# Designing an antibody Fv against a glyoxalase-like domain-containing protein

Target, a glyoxalase-like domain-containing protein from Actinomycetes: MRMLIQEIMIDSESPADLARFWASLMGCRWGSVNADLAVVAAAPIRIAFQRVPEPKQVKNRLHLDVQVADAGEACASAIDLGARRAGREELNETGDGYVVMIDPEGNEFCFVVDNDGGWERLAAESLSQN

Starting Fv, with heavy (H:) and light (L:) chains each numbered sequentially: VH: QVQLQQPGAELVKPGASVKLSCKASGYTFTDHYMHWVKQRPGHGLEWIGEIYPRFGTINYNEKIQKKATLTADKSSSTAFMQLSSLTSEDSAVYYCARFGFVPGENVWGAGTTVTVSS VL: DILLTQSPAILSVSPGERVSFSCRASQSIYGFLHWYQQRTNGSPRLLIKYASQSVSGIPSRFSGSGSGTDFTLSINSVESEDIANYYCQQNWNLPITFGSGTKLEIK

Predicted structure:
């Protein structure tokens, strides 16, 4: 039996508002299914948001890494949309690395820059060993 | 165009509270941070905090004593800052501002002059 | 907190001269540095965003440069209307902070 990830589901206090944030950030379409469910046409996999009553209380264990060409531009856009930096970053002299962000509901995610291809090479090497 | 309207002056007594307003127009009020900045005579600019109305997200300057409570009324496109337990050190001009850089506009209100006197 | 140190506190120049304002951050803020002008009895006005980017409606004599920790605002030919205080601001980290300002005077 083949298994495929259909979407990434994120719990949210305000599904439509958070979906709008992520869609605006990534430059893609979004829509509400109902008051409790919204979807974002993110690539390579759809992101969905479902309403829950509880606020976020602890660091999320599932963490999106959003690849971008430039960390500074991505951070500037995200901040204008309601995100903030979490305060950790590692960027080398060519601008490659990561910046940790917090979305408007407190979910941690990273912008990652891999223009030199170092991470992709390391990941590919690691996958070929098994 | 983008405008932030503030009342010009407030005269208050020591120990009292005052609620300052900032009415926004010309943009989508809910989709941008609204900032509050204090400027005392002879001092520079001091960031008090920010509110993002759509999410109700608020961040305060933790370095300064908490005097301010930020709120927003989405239906009237108005941001509020309540200052409590006022002393003479709270006499200042208080600006609301939108720090829009990508995209949008950087806009400041004209400021409200708060005078705390007996 | 990120400290922004502006120097000098006062610049006194003749009309038509080139002037430069310095802002130094206590840690890297990359390009997240913005410059404001504040005339007497006025609200701050944004002059330069993201260290060096132009702002619509601002005269081309204003320019900015720098990244990381050292930033410069320049006026290539000062005019009498440029008499004001100039502030730098960073928004890389909260709290948002401003420099102490540089006052521009015309001789």
């Amino acid at each position: 039996m083949r298994m495929l990830i259909q979407e990434i589901m994120i719990d949210s206090e305000s599904p439509a508002d958070l979906a709008r944030f992520w869609a605006s950030l990534m430059g893609c379409r979004w829509g509400s299914v109902n008051a409790d469910l919204a979807v974002v046409a993110a690539a390579p996999i759809r992101i969905a948001f479902q309403r829950v009553p509880e606020p976020k209380q602890v660091k999320n264990r599932l963490h999106l890494d959003v690849q971008v060409a430039d960390a500074g531009e991505a951070c500037a856009s995200a901040i204008d949309l309601g995100a903030r930096r979490a305060g950790r970053e590692e960027l080398n002299e060519t601008g490659d690395g990561y910046v940790v962000m917090i979305d408007p509901e407190g979910n941690e995610f990273c912008f990652v820059v891999d223009n030199d291809g170092g991470w992709e090479r390391l990941a590919a090497e690691s996958l070929s060993q098994n | 165009q983008v405008q932030l309207q503030q009342p010009g002056a407030e005269l208050v007594k020591p120990g009292a509270s005052v609620k300052l307003s900032c009415k926004a127009s010309g943009y989508t009020f809910t989709d941008h941070y609204m900032h509050w900045v204090k400027q005392r005579p002879g001092h520079g600019l001091e960031w008090i905090g920010e509110i993002y109305p759509r999410f109700g997200t608020i961040n305060y300057n933790e370095k300064i004593q908490k005097k301010a409570t930020l709120t927003a009324d989405k239906s009237s496109s108005t941001a509020f800052m309540q200052l409590s337990s006022l002393t003479s050190e709270d006499s200042a001009v208080y600006y609301c501002a939108r720090f829009g850089f990508v995209p949008g506009e950087n806009v400041w209100g004209a400021g409200t002059t708060v005078t705390v006197s007996s | 907190d990120i400290l922004l140190t502006q120097s000098p506190a006062i610049l006194s120049v003749s009309p038509g001269e080139r002037v430069s304002f310095s802002c130094r951050a206590s840690q890297s803020i990359y390009g997240f540095l913005h410059w404001y002008q504040q005339r007497t009895n006025g609200s701050p006005r944004l002059l330069i965003k993201y260290a060096s980017q132009s702002v619509s409606g601002i005269p081309s004599r204003f320019s900015g440069s720098g990244s990381g920790t050292d930033f410069t605002l320049s006026i290539n030919s000062v005019e009498s209307e440029d008499i004001a205080n100039y502030y730098c601001q960073q928004n890389w980290n909260l709290p948002i902070t401003f420099g102490s300002g540089t006052k521009l005077e015309i001789k």

All structures and outcomes here were computed, and none was tested experimentally.

## Step 1

It seemed that H:D31->N/H:Y33->D/H:E50->S was strongly unfavorable to predicted binding. In the template (the best design so far), H:D31 and H:E50 formed salt bridges with R20 and R84 of the target, whose residues carry no prefix. H:Y33 lay against G82 and R84 and hydrogen-bonded to the G82 backbone. The variant could not be placed reliably, perhaps because it lost two charge pairs and a ring at once.

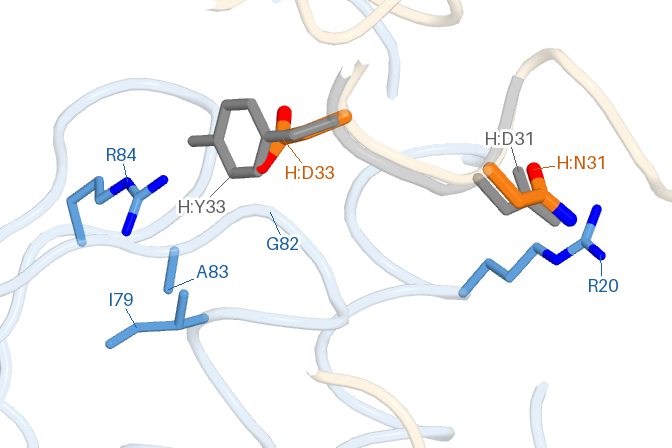
H:Y33->D and H:D31->N near R20, G82 and R84, with old side chains gray, new ones orange and target residues blue. Here and below, any dashes link polar atoms that lie close in one sampled model; the text follows the consensus of the predictions, so the two can differ.

## Step 2

With H:Y33->D/L:L94->F, the template was predicted to remain much the better binder. Both original residues touched R84, and the variant had no dependable pose. Aspartate might have paired with that arginine, but it probably could not replace a ring's broad contact. The bulkier L:F94 may also have contributed.

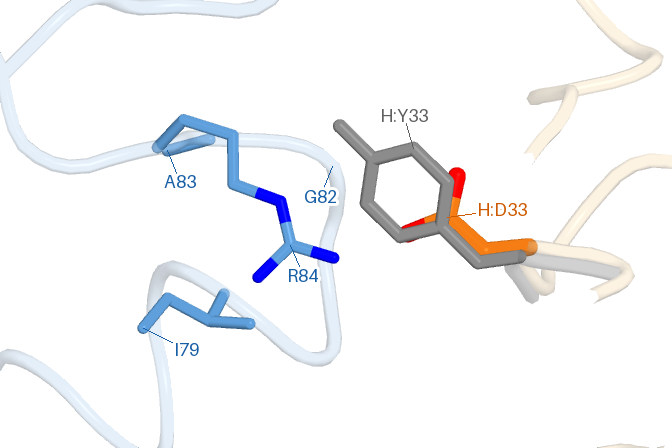
H:Y33->D beside I79, G82 and R84.

## Step 3

H:Y33->W/L:Y30->S was assessed, and the binder underperformed the template in prediction. H:W33 kept the G82 hydrogen bond and R84 contact, while the small L:S30 gave up tyrosine's contacts with E89 and L91. The pose shifted, drawing H:Y52 away from L81 and G82 toward P104. Neither mutation could be blamed individually.

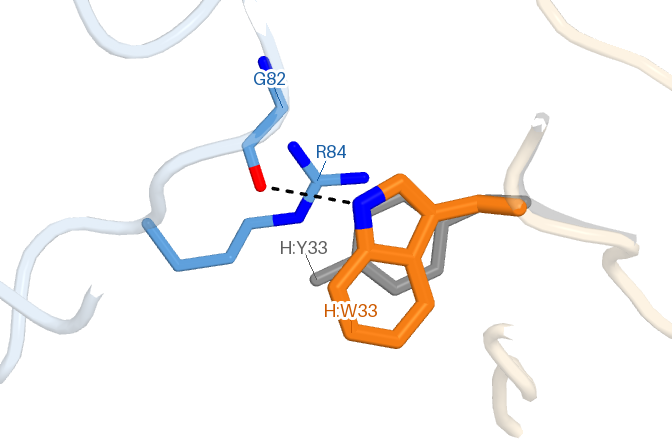
H:Y33->W with G82 and R84.

## Step 4

For H:D31->N/H:E50->D/H:F55->T, predicted affinity fell far below the template's, and no convincing pose emerged. Asparagine removed the charge facing R20, and aspartate shortened the reach toward R84. In CDR-H2, threonine replaced a ring that had rested on D17, L18 and P104. Any of these could have mattered.

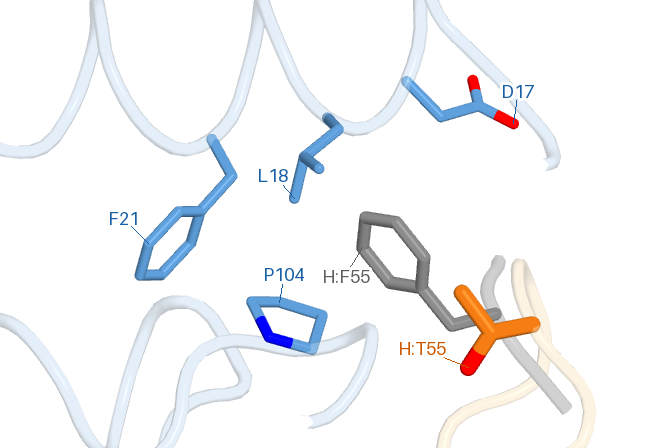
H:F55->T near D17, L18 and P104.

## Step 5

L:F32->Y/L:N93->S appeared highly unfavorable to modelled binding, leaving the pose uncertain. L:F32 had covered G72, C75 and A76, a largely nonpolar helix face that may accommodate an added hydroxyl poorly. The shorter serine also put L:N93's hydrogen bond to R85 at risk.

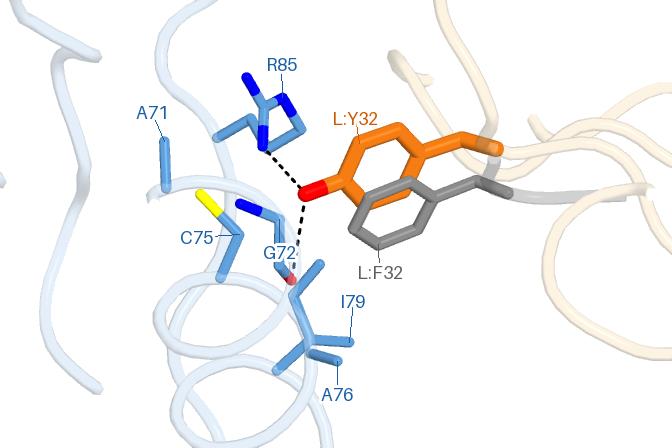
L:F32->Y beside G72, C75 and A76.

## Step 6

Once H:Y33->W/H:T57->R/H:G100->R went in, the template was outperformed as a predicted binder. H:W33 covered G82 and R84 and hydrogen-bonded to the I79 backbone. Where threonine had only grazed P104, the longer H:R57 lay against it and bonded to the D103 backbone. H:R100 merely brushed D80. Arginine's reach at H:57 was a plausible source of the gain, though it was not isolated. All three mutations were carried forward.

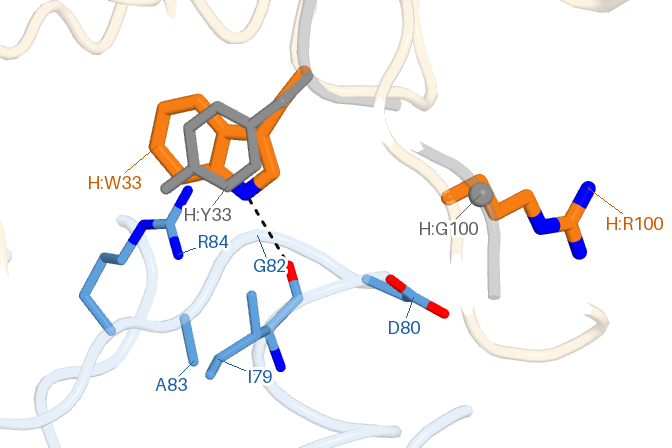
H:Y33->W and H:G100->R near I79, D80, G82 and R84.

## Step 7

Assessment of H:F101->I/L:I96->Y showed a binder expected to outperform the template. In CDR-L3, tyrosine turned a marginal contact with R84 into a hydrogen bond, which may explain the gain. H:I101, like the phenylalanine before it, scarcely reached D80. Nearby, H:W33 moved its hydrogen bond to G82, and H:Y52 left L81 for P104. This variant became the template.

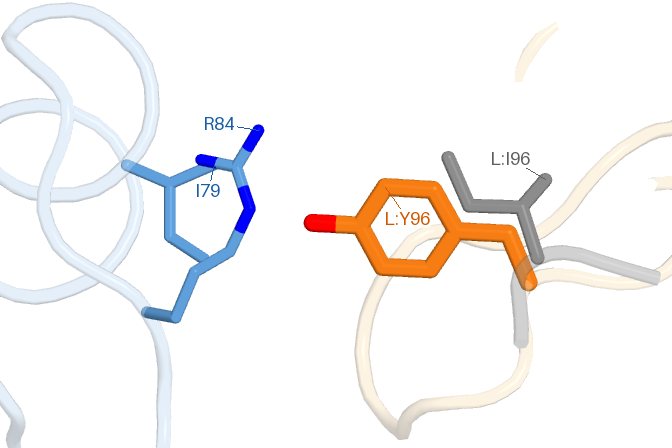
L:I96->Y with I79 and R84.

## Step 8

Variant H:Y52->E/H:R57->H/L:Y50->A had sharply lower predicted affinity than the template, with no trustworthy pose. H:R57 had bonded to the D103 and P104 backbone, probably beyond histidine's reach. Glutamate replaced a ring on P104 with a negative charge in an acidic neighborhood. Alanine removed the L:Y50 ring from A76, along with its hydrogen bond to D80.

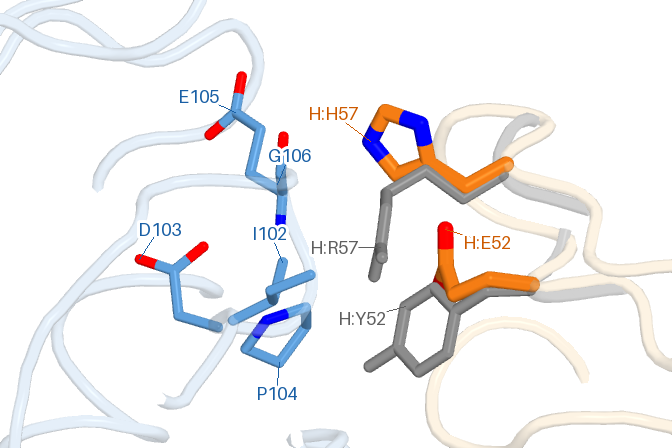
H:R57->H and H:Y52->E near D103, P104 and E105.

## Step 9

It seemed that H:Y52->F/H:V102->T was unfavorable to predicted binding. Lacking the hydroxyl, H:F52 sat on L81 and G82 instead of P104. H:T102 made backbone and side-chain hydrogen bonds to D80, which valine had hardly touched. H:W33 and H:F55 also changed partners. The contacts did not clearly explain the decline, but extra hydrogen bonds evidently guaranteed nothing.

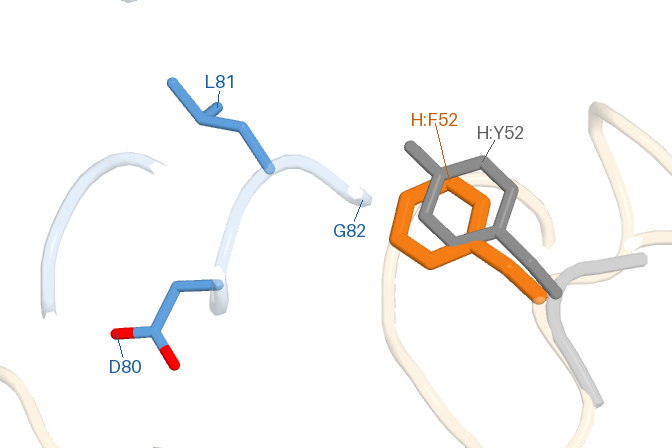
H:Y52->F beside D80, L81 and G82.

## Step 10

With H:N106->D/L:Y30->D, the template was roughly matched as a predicted binder and stayed in place. Neither residue at H:106 contacted the target consistently. L:Y30 by now only skimmed L91, and aspartate only skimmed G72, so there was probably little to lose.

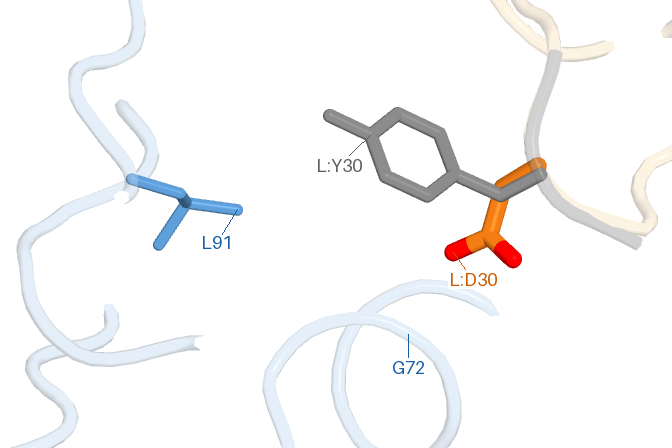
L:Y30->D near G72 and L91.

## Step 11

H:E105->L/H:N106->D was assessed, and the binder was predicted to fall far short of the template. Neither CDR-H3 position held a lasting target contact before or after, so contacts offered no explanation. Since H:D106 was tolerated in step 10, suspicion fell on H:L105, which may have altered the loop's shape.

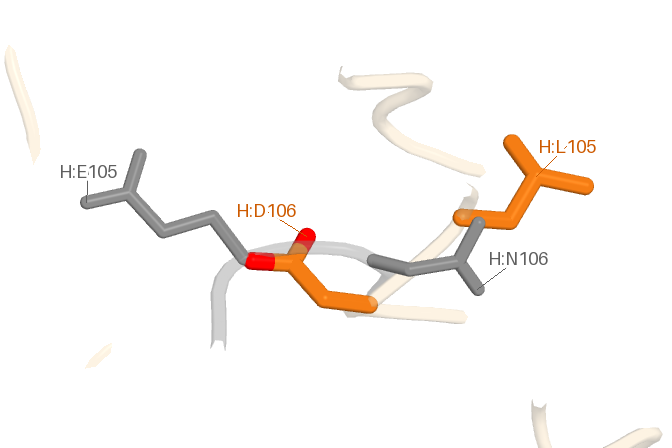
H:E105->L and H:N106->D, with no target residue close enough to show.

## Step 12

For L:F32->Y/L:Y50->L, computed affinity dropped steeply relative to the template. L:Y32 hydrogen-bonded to the G72 backbone and kept A76, but lost phenylalanine's contacts with C75 and I79. L:L50 let go of both A76 and D80, and the pose moved. Thinner coverage of the helix was a likely cause.

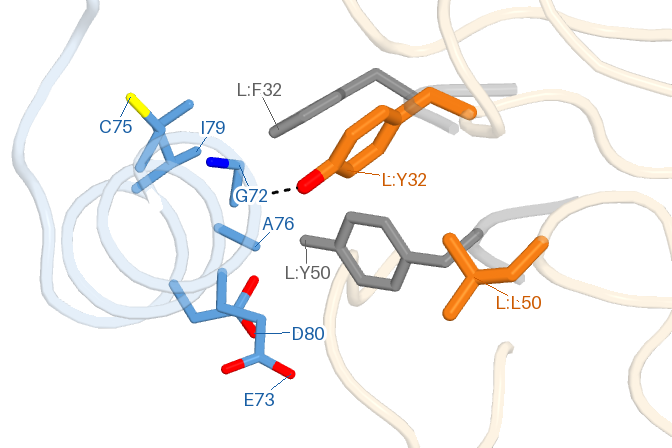
L:F32->Y and L:Y50->L along G72, C75, A76, I79 and D80.

## Step 13

L:F32->L/L:Y50->R appeared inconsequential for predicted binding and was not kept. The nonpolar L:L32 still touched G72 and A76, while L:R50 stayed on A76 without bonding to D80. New contacts, including a backbone hydrogen bond from H:I101 to D80, may have compensated. Rings were apparently not essential at these two positions.

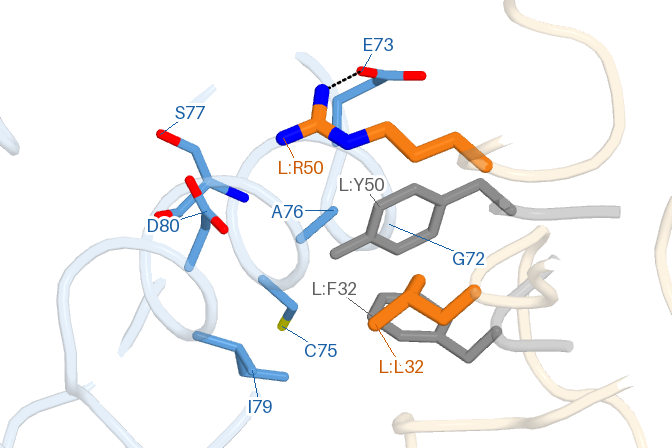
L:F32->L and L:Y50->R along G72, A76 and D80.

## Step 14

Against H:D31->E/H:F55->I, the template was expected to remain the better binder. H:E31 preserved the R20 salt bridge and, like aspartate, sat near the negative D17. H:I55 touched E13 and E105 but lost the ring's contacts with S14 and P104, and H:R57 lost its bond to D103. A looser CDR-H2 fit seemed the likelier cause.

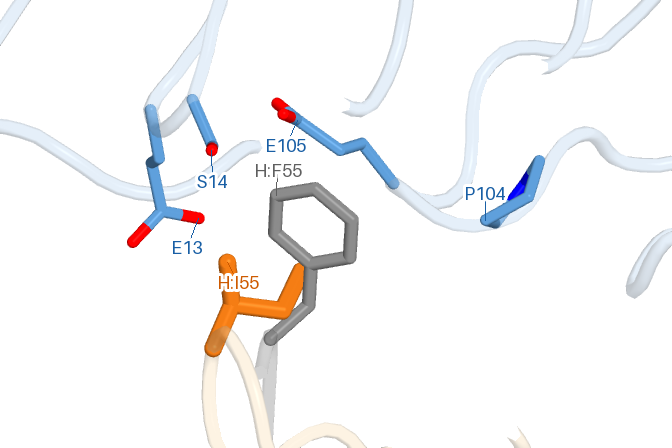
H:F55->I among E13, S14, P104 and E105.

## Step 15

When H:V102->Y/H:P103->K was assessed, the binder surpassed the template in prediction. Valine had scarcely met the target, whereas H:Y102 stretched along the helix over E73, A76, S77 and D80 and hydrogen-bonded to E73. The backbones of H:I101, H:Y102 and H:K103 all bonded to D80. Proline lacks a backbone NH, so replacing it plausibly helped the loop engage this acidic residue, although L:Y50 lost its own bond there. Both mutations joined the template.

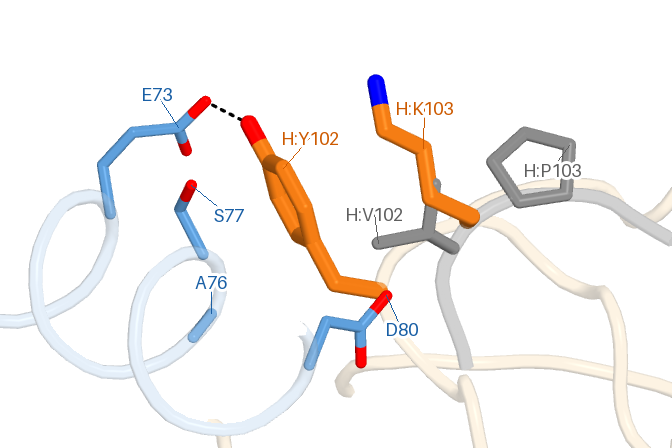
H:V102->Y and H:P103->K with E73, A76, S77 and D80.

## Step 16

Variant L:Y30->F/L:F32->G had lower predicted affinity than the template. L:F30 kept the L91 contact, but glycine, having no side chain, left G72, C75, A76 and I79 without their partner. L:W92 also lost E89. Uncovering the helix was the more likely cost.

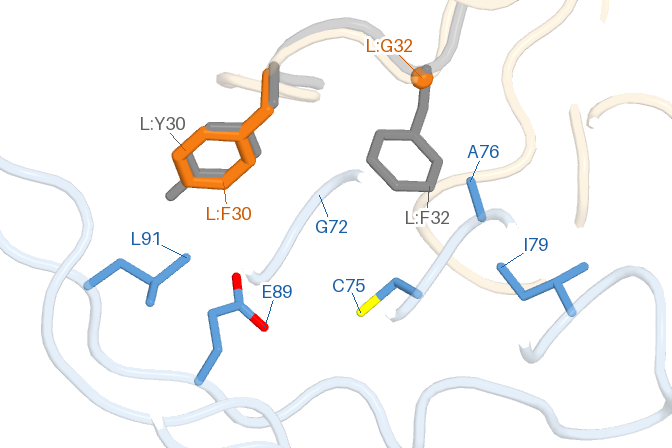
L:F32->G and L:Y30->F near G72, C75, A76, I79 and L91.

## Step 17

It seemed that H:R57->T/H:Y102->V, which restored two starting residues, was unfavorable to predicted binding. H:T57 kept a bond to the P104 backbone but lost D103, E105 and G106. H:V102 retained A76 and D80 but lost E73 and S77. This supported the value of the larger side chains as a pair, without separating them.

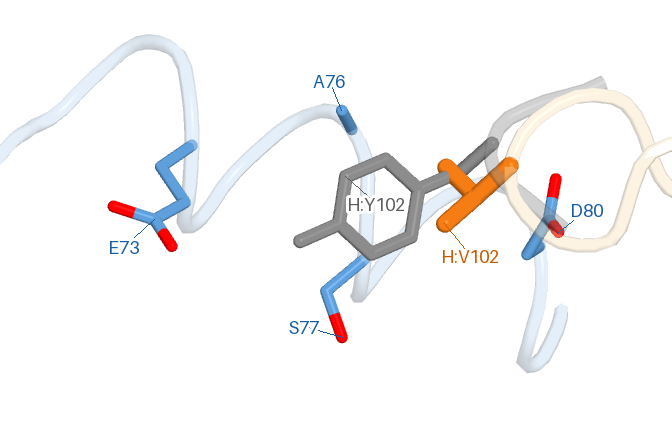
H:Y102->V beside E73, A76, S77 and D80.

## The final design

The best design came from step 15 and was predicted to bind far better than the start, with a confidently modelled interface. It carried H:Y33->W/H:T57->R/H:G100->R/H:F101->I/H:V102->Y/H:P103->K/L:I96->Y.

Final sequence: VH: QVQLQQPGAELVKPGASVKLSCKASGYTFTDHWMHWVKQRPGHGLEWIGEIYPRFGRINYNEKIQKKATLTADKSSSTAFMQLSSLTSEDSAVYYCARFRIYKGENVWGAGTTVTVSS VL: DILLTQSPAILSVSPGERVSFSCRASQSIYGFLHWYQQRTNGSPRLLIKYASQSVSGIPSRFSGSGSGTDFTLSINSVESEDIANYYCQQNWNLPYTFGSGTKLEIK

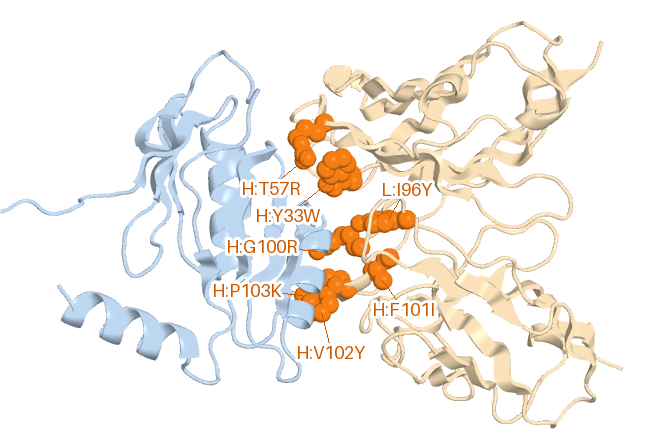
The final complex, with the target pale blue, the binder pale orange and the side chains changed from the start as orange spheres.

## What this target wants

The predictions favored broad coverage of the helix from G72 to D80. That meant a nonpolar side chain at L:32, tyrosine at H:102, and CDR-H3 backbone groups free to bond to D80. Tyrosine or arginine at L:50 maintained contact with A76.

At the G82 to R85 loop, they favored a large aromatic at H:33 and glutamate at H:50 opposite R84, with L:W92 and L:N93 holding R85. L:Y96 arrived in an improved variant, but its bond to R84 was not evident in the final model. Around P104, the preferred set was H:Y52, H:F55 and the long hydrogen-bond donor H:R57. The charge pairs of H:D31 with R20 and H:R54 with D17 completed the interface.

The predictions disfavored variants with aspartate at H:33, smaller residues at H:55, tyrosine or glycine at L:32, or leucine at H:105, even though that last position lay outside the contact surface. Because every step combined mutations, these single-position preferences remain inferences.